An arginine projects from a strand of the DUF402 domain-containing protein of Halobacteria and, with a nearby lysine, gives one part of the binding site a positive charge. Elsewhere the site offers aliphatic side chains, a group of tyrosines and the exposed backbone of a strand edge. The binder is a nanobody, followed here through a ranked series of variants. Because the structures are models, every effect on binding is a prediction and not a measurement.

Target sequence: MVGQFGPAVEDSVGIGHGKPDGRRIDLGPGSVTDVDGETVTVERELSGGGSYDALGVPKREGDVATTKFREGRWWYPTVYRGADGERRGTYVNVCTPLEVFPDEVRYVDLHVDVIKQADGTVERVDDDELDDAVEAGLVGEQLAAKARSVAAAVESAL

Starting nanobody: EVQLVESGGGLVQPGGSLRLSCAASGFLLYDYAMSWVRQAPGKGLEWVATIHYHHGIIDYVDSVKGRFTISRDNAKKSLYLQMNSLRAEDTAVYYCAKNKYDGNTYDYRGQGTLVTVSS

A model of the two together, with the target as the first chain:
Amino acid sequence: MVGQFGPAVEDSVGIGHGKPDGRRIDLGPGSVTDVDGETVTVERELSGGGSYDALGVPKREGDVATTKFREGRWWYPTVYRGADGERRGTYVNVCTPLEVFPDEVRYVDLHVDVIKQADGTVERVDDDELDDAVEAGLVGEQLAAKARSVAAAVESAL
Amino acid sequence: EVQLVESGGGLVQPGGSLRLSCAASGFLLYDYAMSWVRQAPGKGLEWVATIHYHHGIIDYVDSVKGRFTISRDNAKKSLYLQMNSLRAEDTAVYYCAKNKYDGNTYDYRGQGTLVTVSS
Repeated sequence: MVGQFGPAVEDSVGIGHGKPDGRRIDLGPGSVTDVDGETVTVERELSGGGSYDALGVPKREGDVATTKFREGRWWYPTVYRGADGERRGTYVNVCTPLEVFPDEVRYVDLHVDVIKQADGTVERVDDDELDDAVEAGLVGEQLAAKARSVAAAVESAL
Repeated sequence: EVQLVESGGGLVQPGGSLRLSCAASGFLLYDYAMSWVRQAPGKGLEWVATIHYHHGIIDYVDSVKGRFTISRDNAKKSLYLQMNSLRAEDTAVYYCAKNKYDGNTYDYRGQGTLVTVSS
């Protein structure tokens, strides 16, 4: 329940992207564009130029990242779209259960991602980064197994 | 200890190509935003390109868009800058830089590699 203690539409929120080694990196601010039950939709405008590396497509002026954060979920999707509404693609991050606060969303990234290209092709990436974190003792075996299970479910559902 | 070692600079004709490499050690390359910056003779540092850790989003300074490509190879712990259609204005010492968070400042850079674009 995002309820009375969560962010409201038009609020600015931080995105507290945690690393297994304890670092936290703010990917925000983003603007809240919708609140529906336990789900908060956050949008961020992107600078023109460059590209989305894993998608292999150019990034253009007016592109928007739309992310849906649901309290307690072990994953979140980000859809990248152009100003004309054209989808560039979708990233789904696998993470520890999302925590939604009035001024930020918090989680720990578990490295593995699932990507859906504009043409509908789905691929799972960065399992080797999760493997590295397990080898380093930063992610326990049970947590890694959960992350892999979540990634598999997301990969099937996209 | 973080180390960044650039290589691949040299003398090239206008319109030519060069590929710069940066060997990184002492940190997990994929966990940080990584940048190329350059310093032309008599000028300050200019940001050239960044590859971000989150979703691999890539940004370039306007003057190099369409000509330069930043990439990274996490297995080889290396960052690259492919420079095509080089111009005299691209003459500079190029530095590989590790961003201090996903922010505007750098906490480490290498010694640099000289690129000279001249007839």

Residues are numbered sequentially along each chain, without an antibody numbering scheme. At the start, the nanobody's CDR1 meets target K19, R23 and E129, while CDR2 reaches target Y76, Y80 and Y91 and pairs with the backbone of S51 and D53. Each design is made from, and compared with, the best one so far, called the parent.

The first design carries Y53->W in CDR2, where the tyrosine rests against target H17, K19, I25 and L27. The mutation is predicted to be harmless, but no more than that, and is not kept. Tryptophan retains all those neighbours except K19, and binder I51 now touches target D53. This surface seems to accept a larger ring without rewarding it.

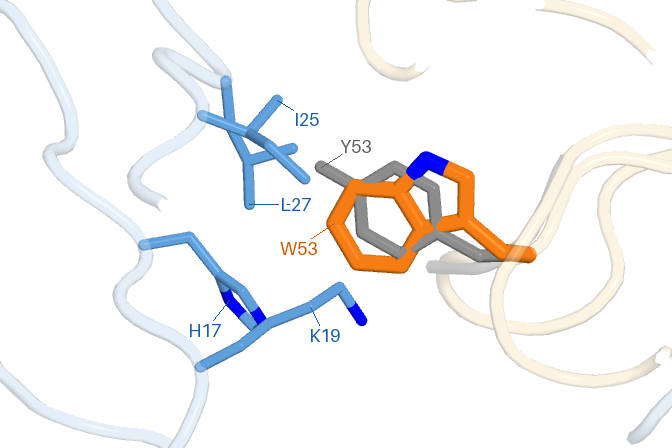
Y53->W beside target H17, K19, I25 and L27, with the old side chain in gray, the new one in orange and target residues in blue. Here and below, any dashes link polar atoms that lie close in one sampled model; the description keeps to bonds found in a majority of the models.

The next design combines H54->Y, H55->R and I57->N in CDR2. In the parent, H54 touches target L27 and hydrogen-bonds to Y76; H55 sits among target T78, Y80 and Y91, with hydrogen bonds to Y80 and N93; and I57 lies against target K59 and Y80. The modelled interaction gets much weaker, and the parent stays. The variant cannot be placed reliably on the target, and the loss cannot be assigned to any one mutation.

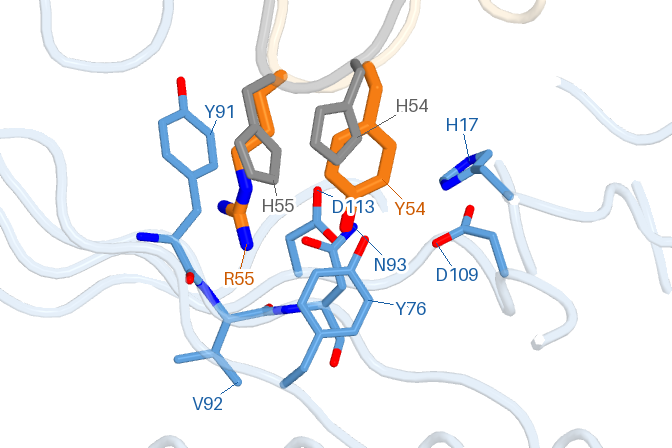
H54->Y and H55->R, overlaid on the parent's pose, near target H17, Y76, Y91 and N93.

I57->F replaces the branched side chain beside target K59 and Y80 with an aromatic ring. It is predicted to impair binding severely and is dropped. No dependable pose emerges, but a plausible reading is that the broad ring fits poorly where isoleucine sits.

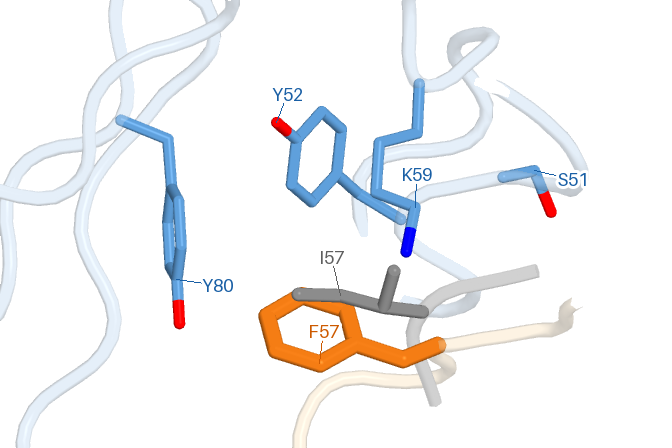
I57->F with target S51, Y52, K59 and Y80.

In CDR3, Y101->D changes a tyrosine that has no consistent contact with the target. This mutation is predicted to improve binding, and the design becomes the parent. The aspartate forms a salt bridge with target R23 and touches I25. The likely gain comes from putting a negative charge within reach of the arginine, at a position that previously contributed little.

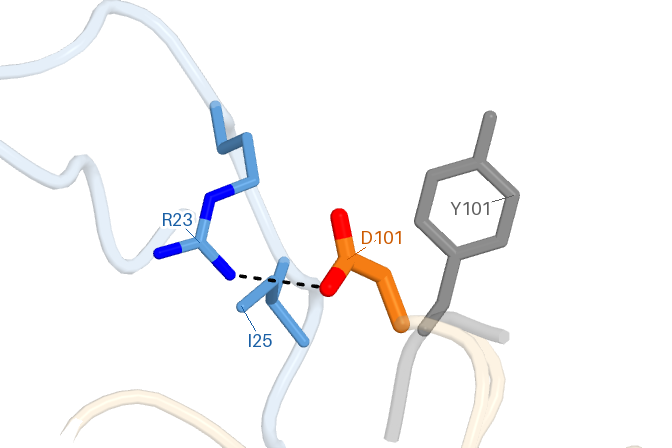
Y101->D with target R23 and I25.

Binder Y30, in CDR1, leans on target E129 and in this parent hydrogen-bonds to D132, both helix residues. With Y30->H the modelled interaction gets weaker, so tyrosine is retained. Histidine still touches E129 but loses the bond to D132, and binder Y53 loses its packing against target K19. The shorter side chain probably cannot reach the carboxylate as the tyrosine hydroxyl does.

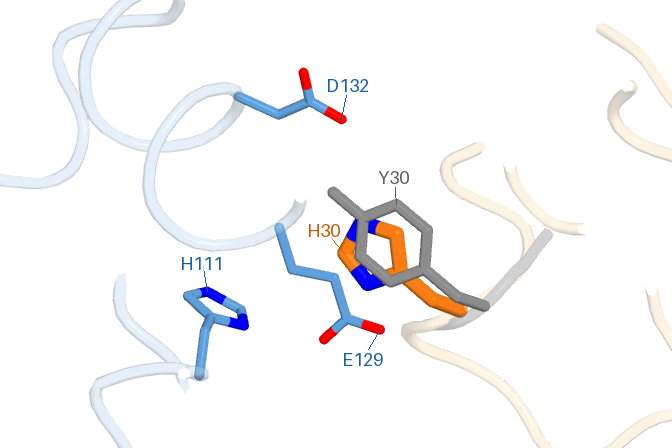
Y30->H near target H111, E129 and D132.

I57->S puts a small polar residue where the parent's isoleucine nestles against target Y52, K59 and Y80. The change is predicted to be very harmful and is set aside. The variant's position on the target is uncertain, though serine would be expected to give up much of the nonpolar contact with the rings and the lysine's hydrocarbon stem.

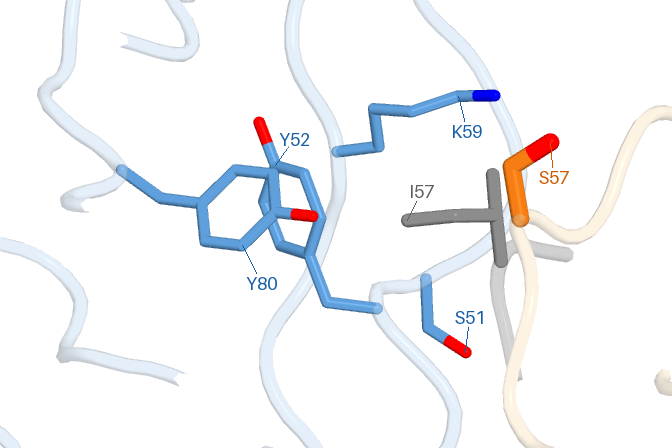
I57->S among target S51, Y52, K59 and Y80.

Another design joins Y32->F in CDR1 with I58->M and D59->G in CDR2. Binder Y32 lies against target R23, I58 pairs its backbone with target S51 and touches S51 and D53, and D59 has a hydrogen bond to target S47 and a salt bridge to K59. Together the mutations are predicted to impair binding greatly, and none is carried forward. The model settles on no clear arrangement. Glycine necessarily removes the carboxylate, but its share of the loss is not isolated.

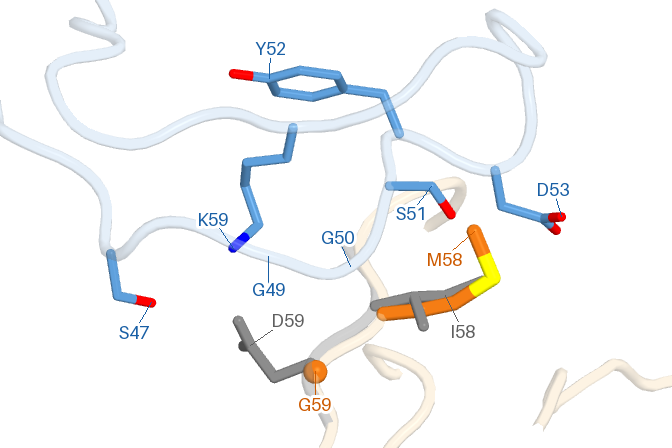
I58->M and D59->G, overlaid on the parent's pose, with target S47, S51, D53 and K59.

D31->Y removes a CDR1 aspartate that forms salt bridges with target K19 and R23 but also sits near the like charge of D21. Predicted binding is about the same, and the parent keeps its aspartate. Tyrosine preserves a backbone hydrogen bond to R23, spreads over target K19, P20, D21, H111 and L138, and hydrogen-bonds to H111. The new contacts and the relief from repulsion appear to offset the lost charge pairing.

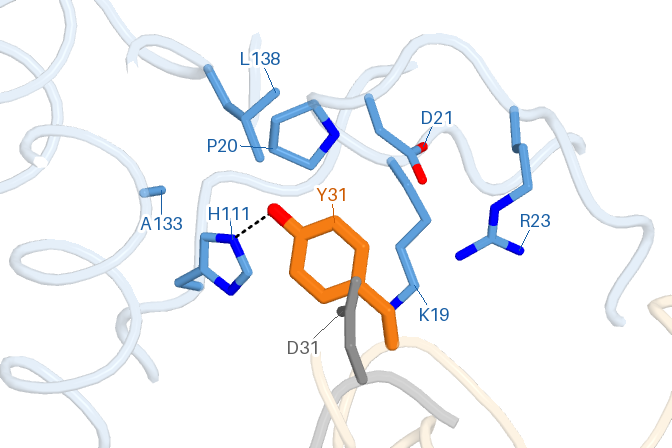
D31->Y with target K19, P20, D21, R23, H111 and L138.

H55->Y enlarges the CDR2 residue that lies among target T78, Y80 and Y91, bonding to Y80 and N93 through its side chain and to Y91 through its backbone. The modelled interaction becomes far weaker, and histidine stays. Without a trustworthy pose the cause is conjecture, but tyrosine is probably too long to reproduce the hydrogen bonds of the compact imidazole ring.

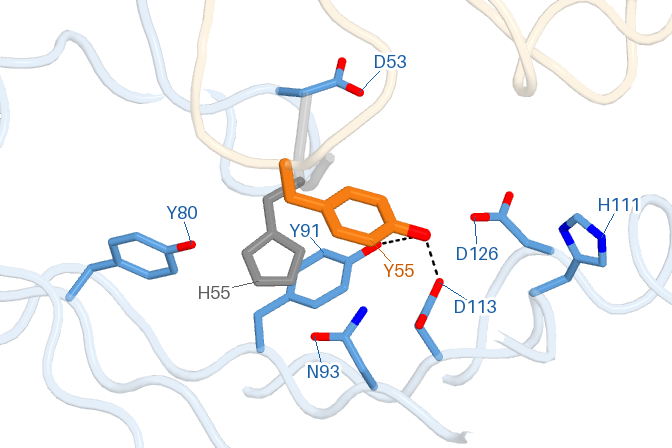
H55->Y near target D53, Y80, Y91 and N93.

At the strand edge, I58->Y alters the residue that pairs with the backbone of target S51 and rests against S51 and D53. It is predicted to be strongly harmful and is not adopted. No reliable complex is obtained. Tyrosine can make the same backbone bond in principle, so its bulk, or the loss of isoleucine's strand-favouring branched shape, is the likelier cause.

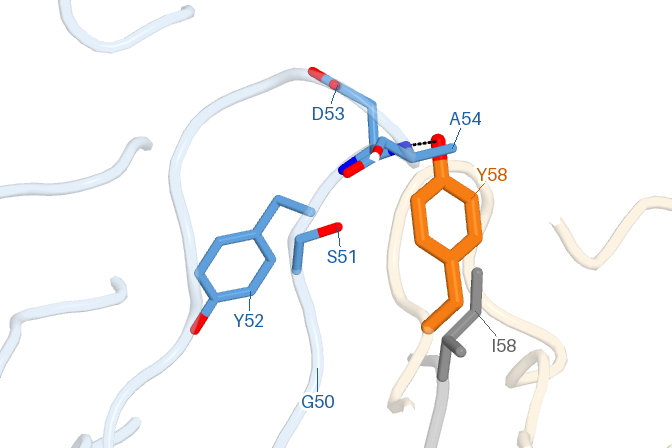
I58->Y alongside target G50, S51, Y52, D53 and A54.

I58->P places proline at the same position, opposite target S51 and D53. Here too the modelled interaction gets much weaker, leaving the parent unchanged. The pose is unresolved, but proline lacks an amide hydrogen and constrains the backbone, and either property could disrupt strand pairing.

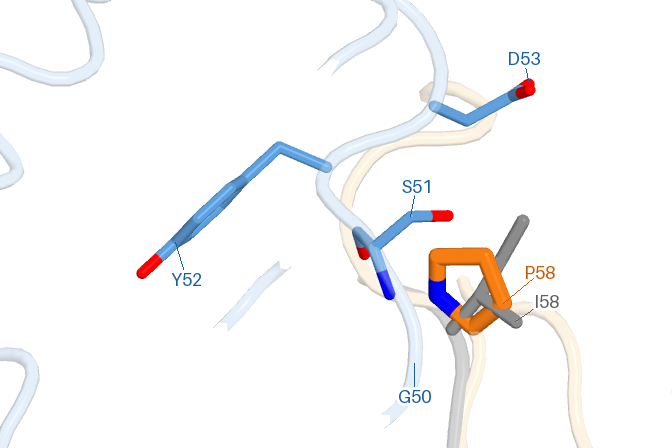
I58->P, overlaid on the parent's pose, with target G50, S51, Y52 and D53.

A33->S adds a hydroxyl to a CDR1 residue that makes no lasting contact with the target. The mutation is predicted to be helpful, and S33 joins D101 in the parent. Serine makes no lasting contact either, so the interface does not explain the gain.

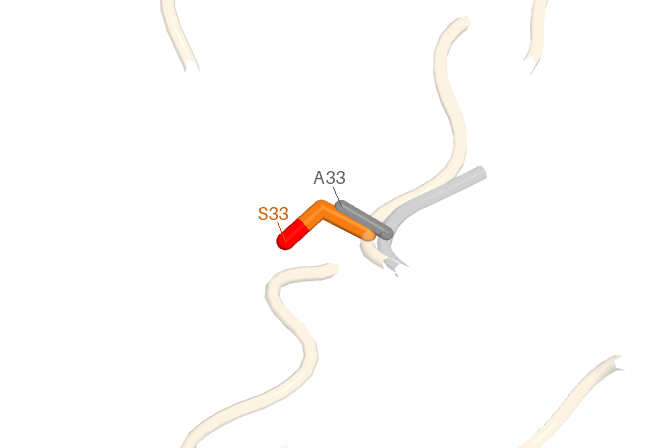
A33->S, with no target residue close enough to be drawn.

D59->F exchanges the CDR2 aspartate that engages target S47 and K59 for a nonpolar ring. This design is predicted to impair binding sharply and is discarded. Its placement is uncertain, but phenylalanine can supply neither the hydrogen bond nor the salt bridge, which probably accounts for the loss.

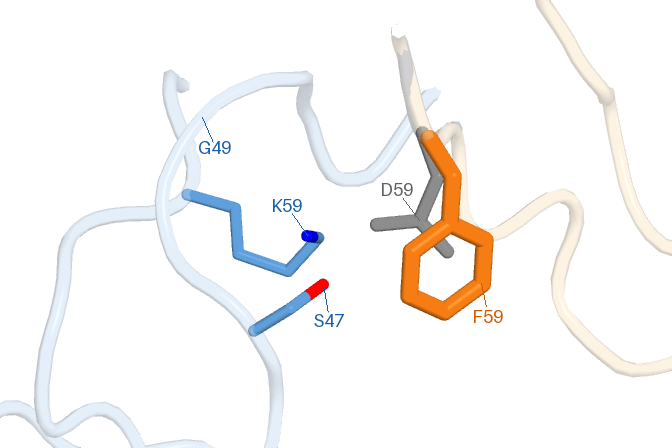
D59->F, overlaid on the parent's pose, with target S47, G49 and K59.

Y53->H, H54->Y and G56->N are then made together in CDR2. In the current parent, Y53 touches target H17, K19 and I25 and hydrogen-bonds to H17 and K19, H54 touches target L27, and G56 pairs with the backbone of target D53. The modelled interaction gets stronger, and all three mutations pass into the parent. H53 keeps the bond to K19 and the packing against K19 and I25, while Y54 covers H17 and L27 and hydrogen-bonds to target Y76. N56 preserves the backbone pairing, and binder I51 loses contact with target D53. The exchanged rings may share this surface better, although this design alone cannot apportion the credit. It does show that Y54, part of an earlier combination predicted to be harmful, is acceptable in different company.

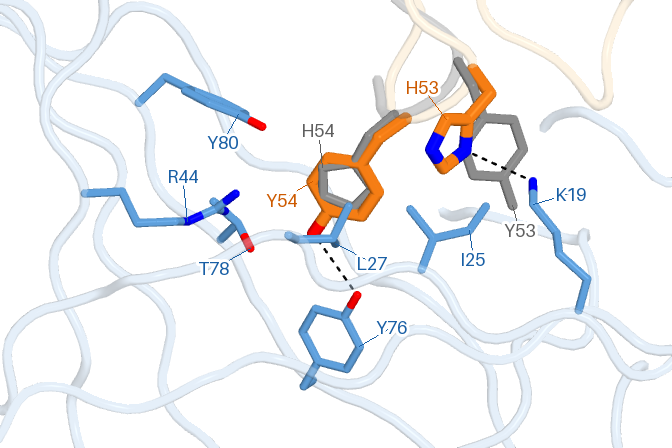
Y53->H and H54->Y with target K19, I25, L27 and Y76.

N56->G restores glycine at the position paired with the backbone of target D53. The reversal is predicted to be harmless, with no gain either, so the parent retains N56. Glycine makes the same backbone bond. The asparagine side chain therefore seems to add little, which points to the mutations at 53 and 54, singly or together, as the source of the preceding improvement.

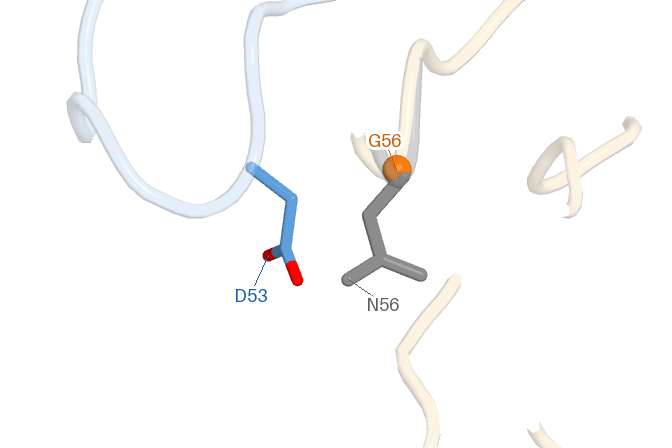
N56->G beside target D53.

D101->Y returns tyrosine to CDR3, replacing the aspartate that pairs with target R23 and touches I25. The mutation is predicted to be very harmful, and aspartate remains. In this setting tyrosine does reach the target, lying against K19, R23, R24 and I25 and hydrogen-bonding to the backbone of H17. However, the salt bridge is gone, and binder H53 loses its contacts with target K19 and I25. The ring appears to compete with H53 for the same surface, so its wider contact comes at the cost of both a charge pair and a neighbour's fit.

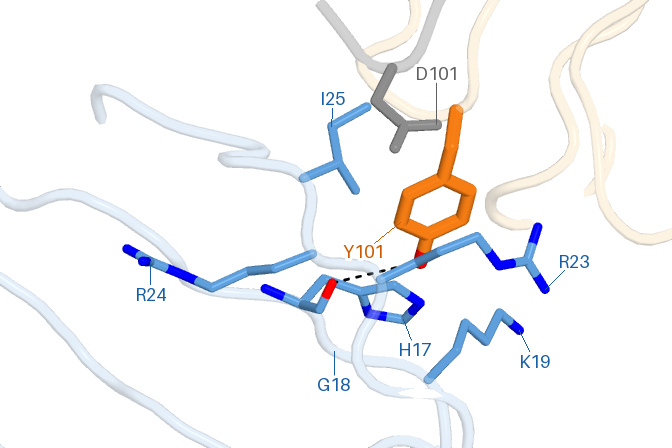
D101->Y with target H17, K19, R23, R24 and I25.

H55->G removes the side chain that fits against target Y80, Y91 and N93 and hydrogen-bonds to Y80 and N93. The modelled interaction gets far weaker, and the parent stands. No pose can be assigned with confidence. Since both glycine and tyrosine fare badly here, the site probably depends on histidine's particular combination of size and polar atoms.

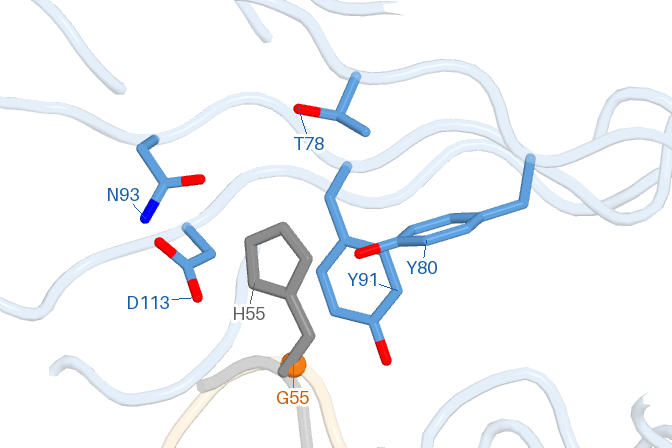
H55->G, overlaid on the parent's pose, with target T78, Y80, Y91 and N93.

The best design overall carries A33->S, Y53->H, H54->Y, G56->N and Y101->D. It is predicted to bind far better than the starting nanobody, and its interface is modelled with confidence.

Final nanobody: EVQLVESGGGLVQPGGSLRLSCAASGFLLYDYSMSWVRQAPGKGLEWVATIHHYHNIIDYVDSVKGRFTISRDNAKKSLYLQMNSLRAEDTAVYYCAKNKDDGNTYDYRGQGTLVTVSS

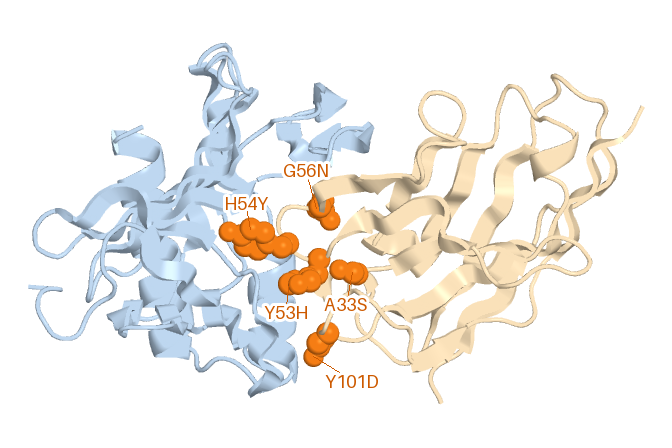
The whole final complex, with the target in pale blue, the binder in pale orange and the side chains that differ from the start as orange spheres.

For this target, the predictions favour a binder built around a closely fitted CDR2. They call for histidine at 55 to bond with target Y80 and N93, a branched aliphatic isoleucine at 57 against target Y52, K59 and Y80, another at 58 along the strand edge, and aspartate at 59 for target S47 and K59. Histidine at 53 with tyrosine at 54 is the preferred combination over target H17, K19, I25 and L27. Position 56 works through its backbone and accepts glycine or asparagine.

Outside CDR2, the models favour aspartate at 101 to pair with target R23, tyrosine at 30 to reach target D132 and, for reasons the contacts leave open, serine at 33. Position 31 can use either the charge of aspartate or the packing of tyrosine. The changes to avoid, on these predictions, are tyrosine or glycine at 55, an aromatic ring at 57, 58 or 59, serine at 57, proline at 58, histidine at 30 and tyrosine at 101.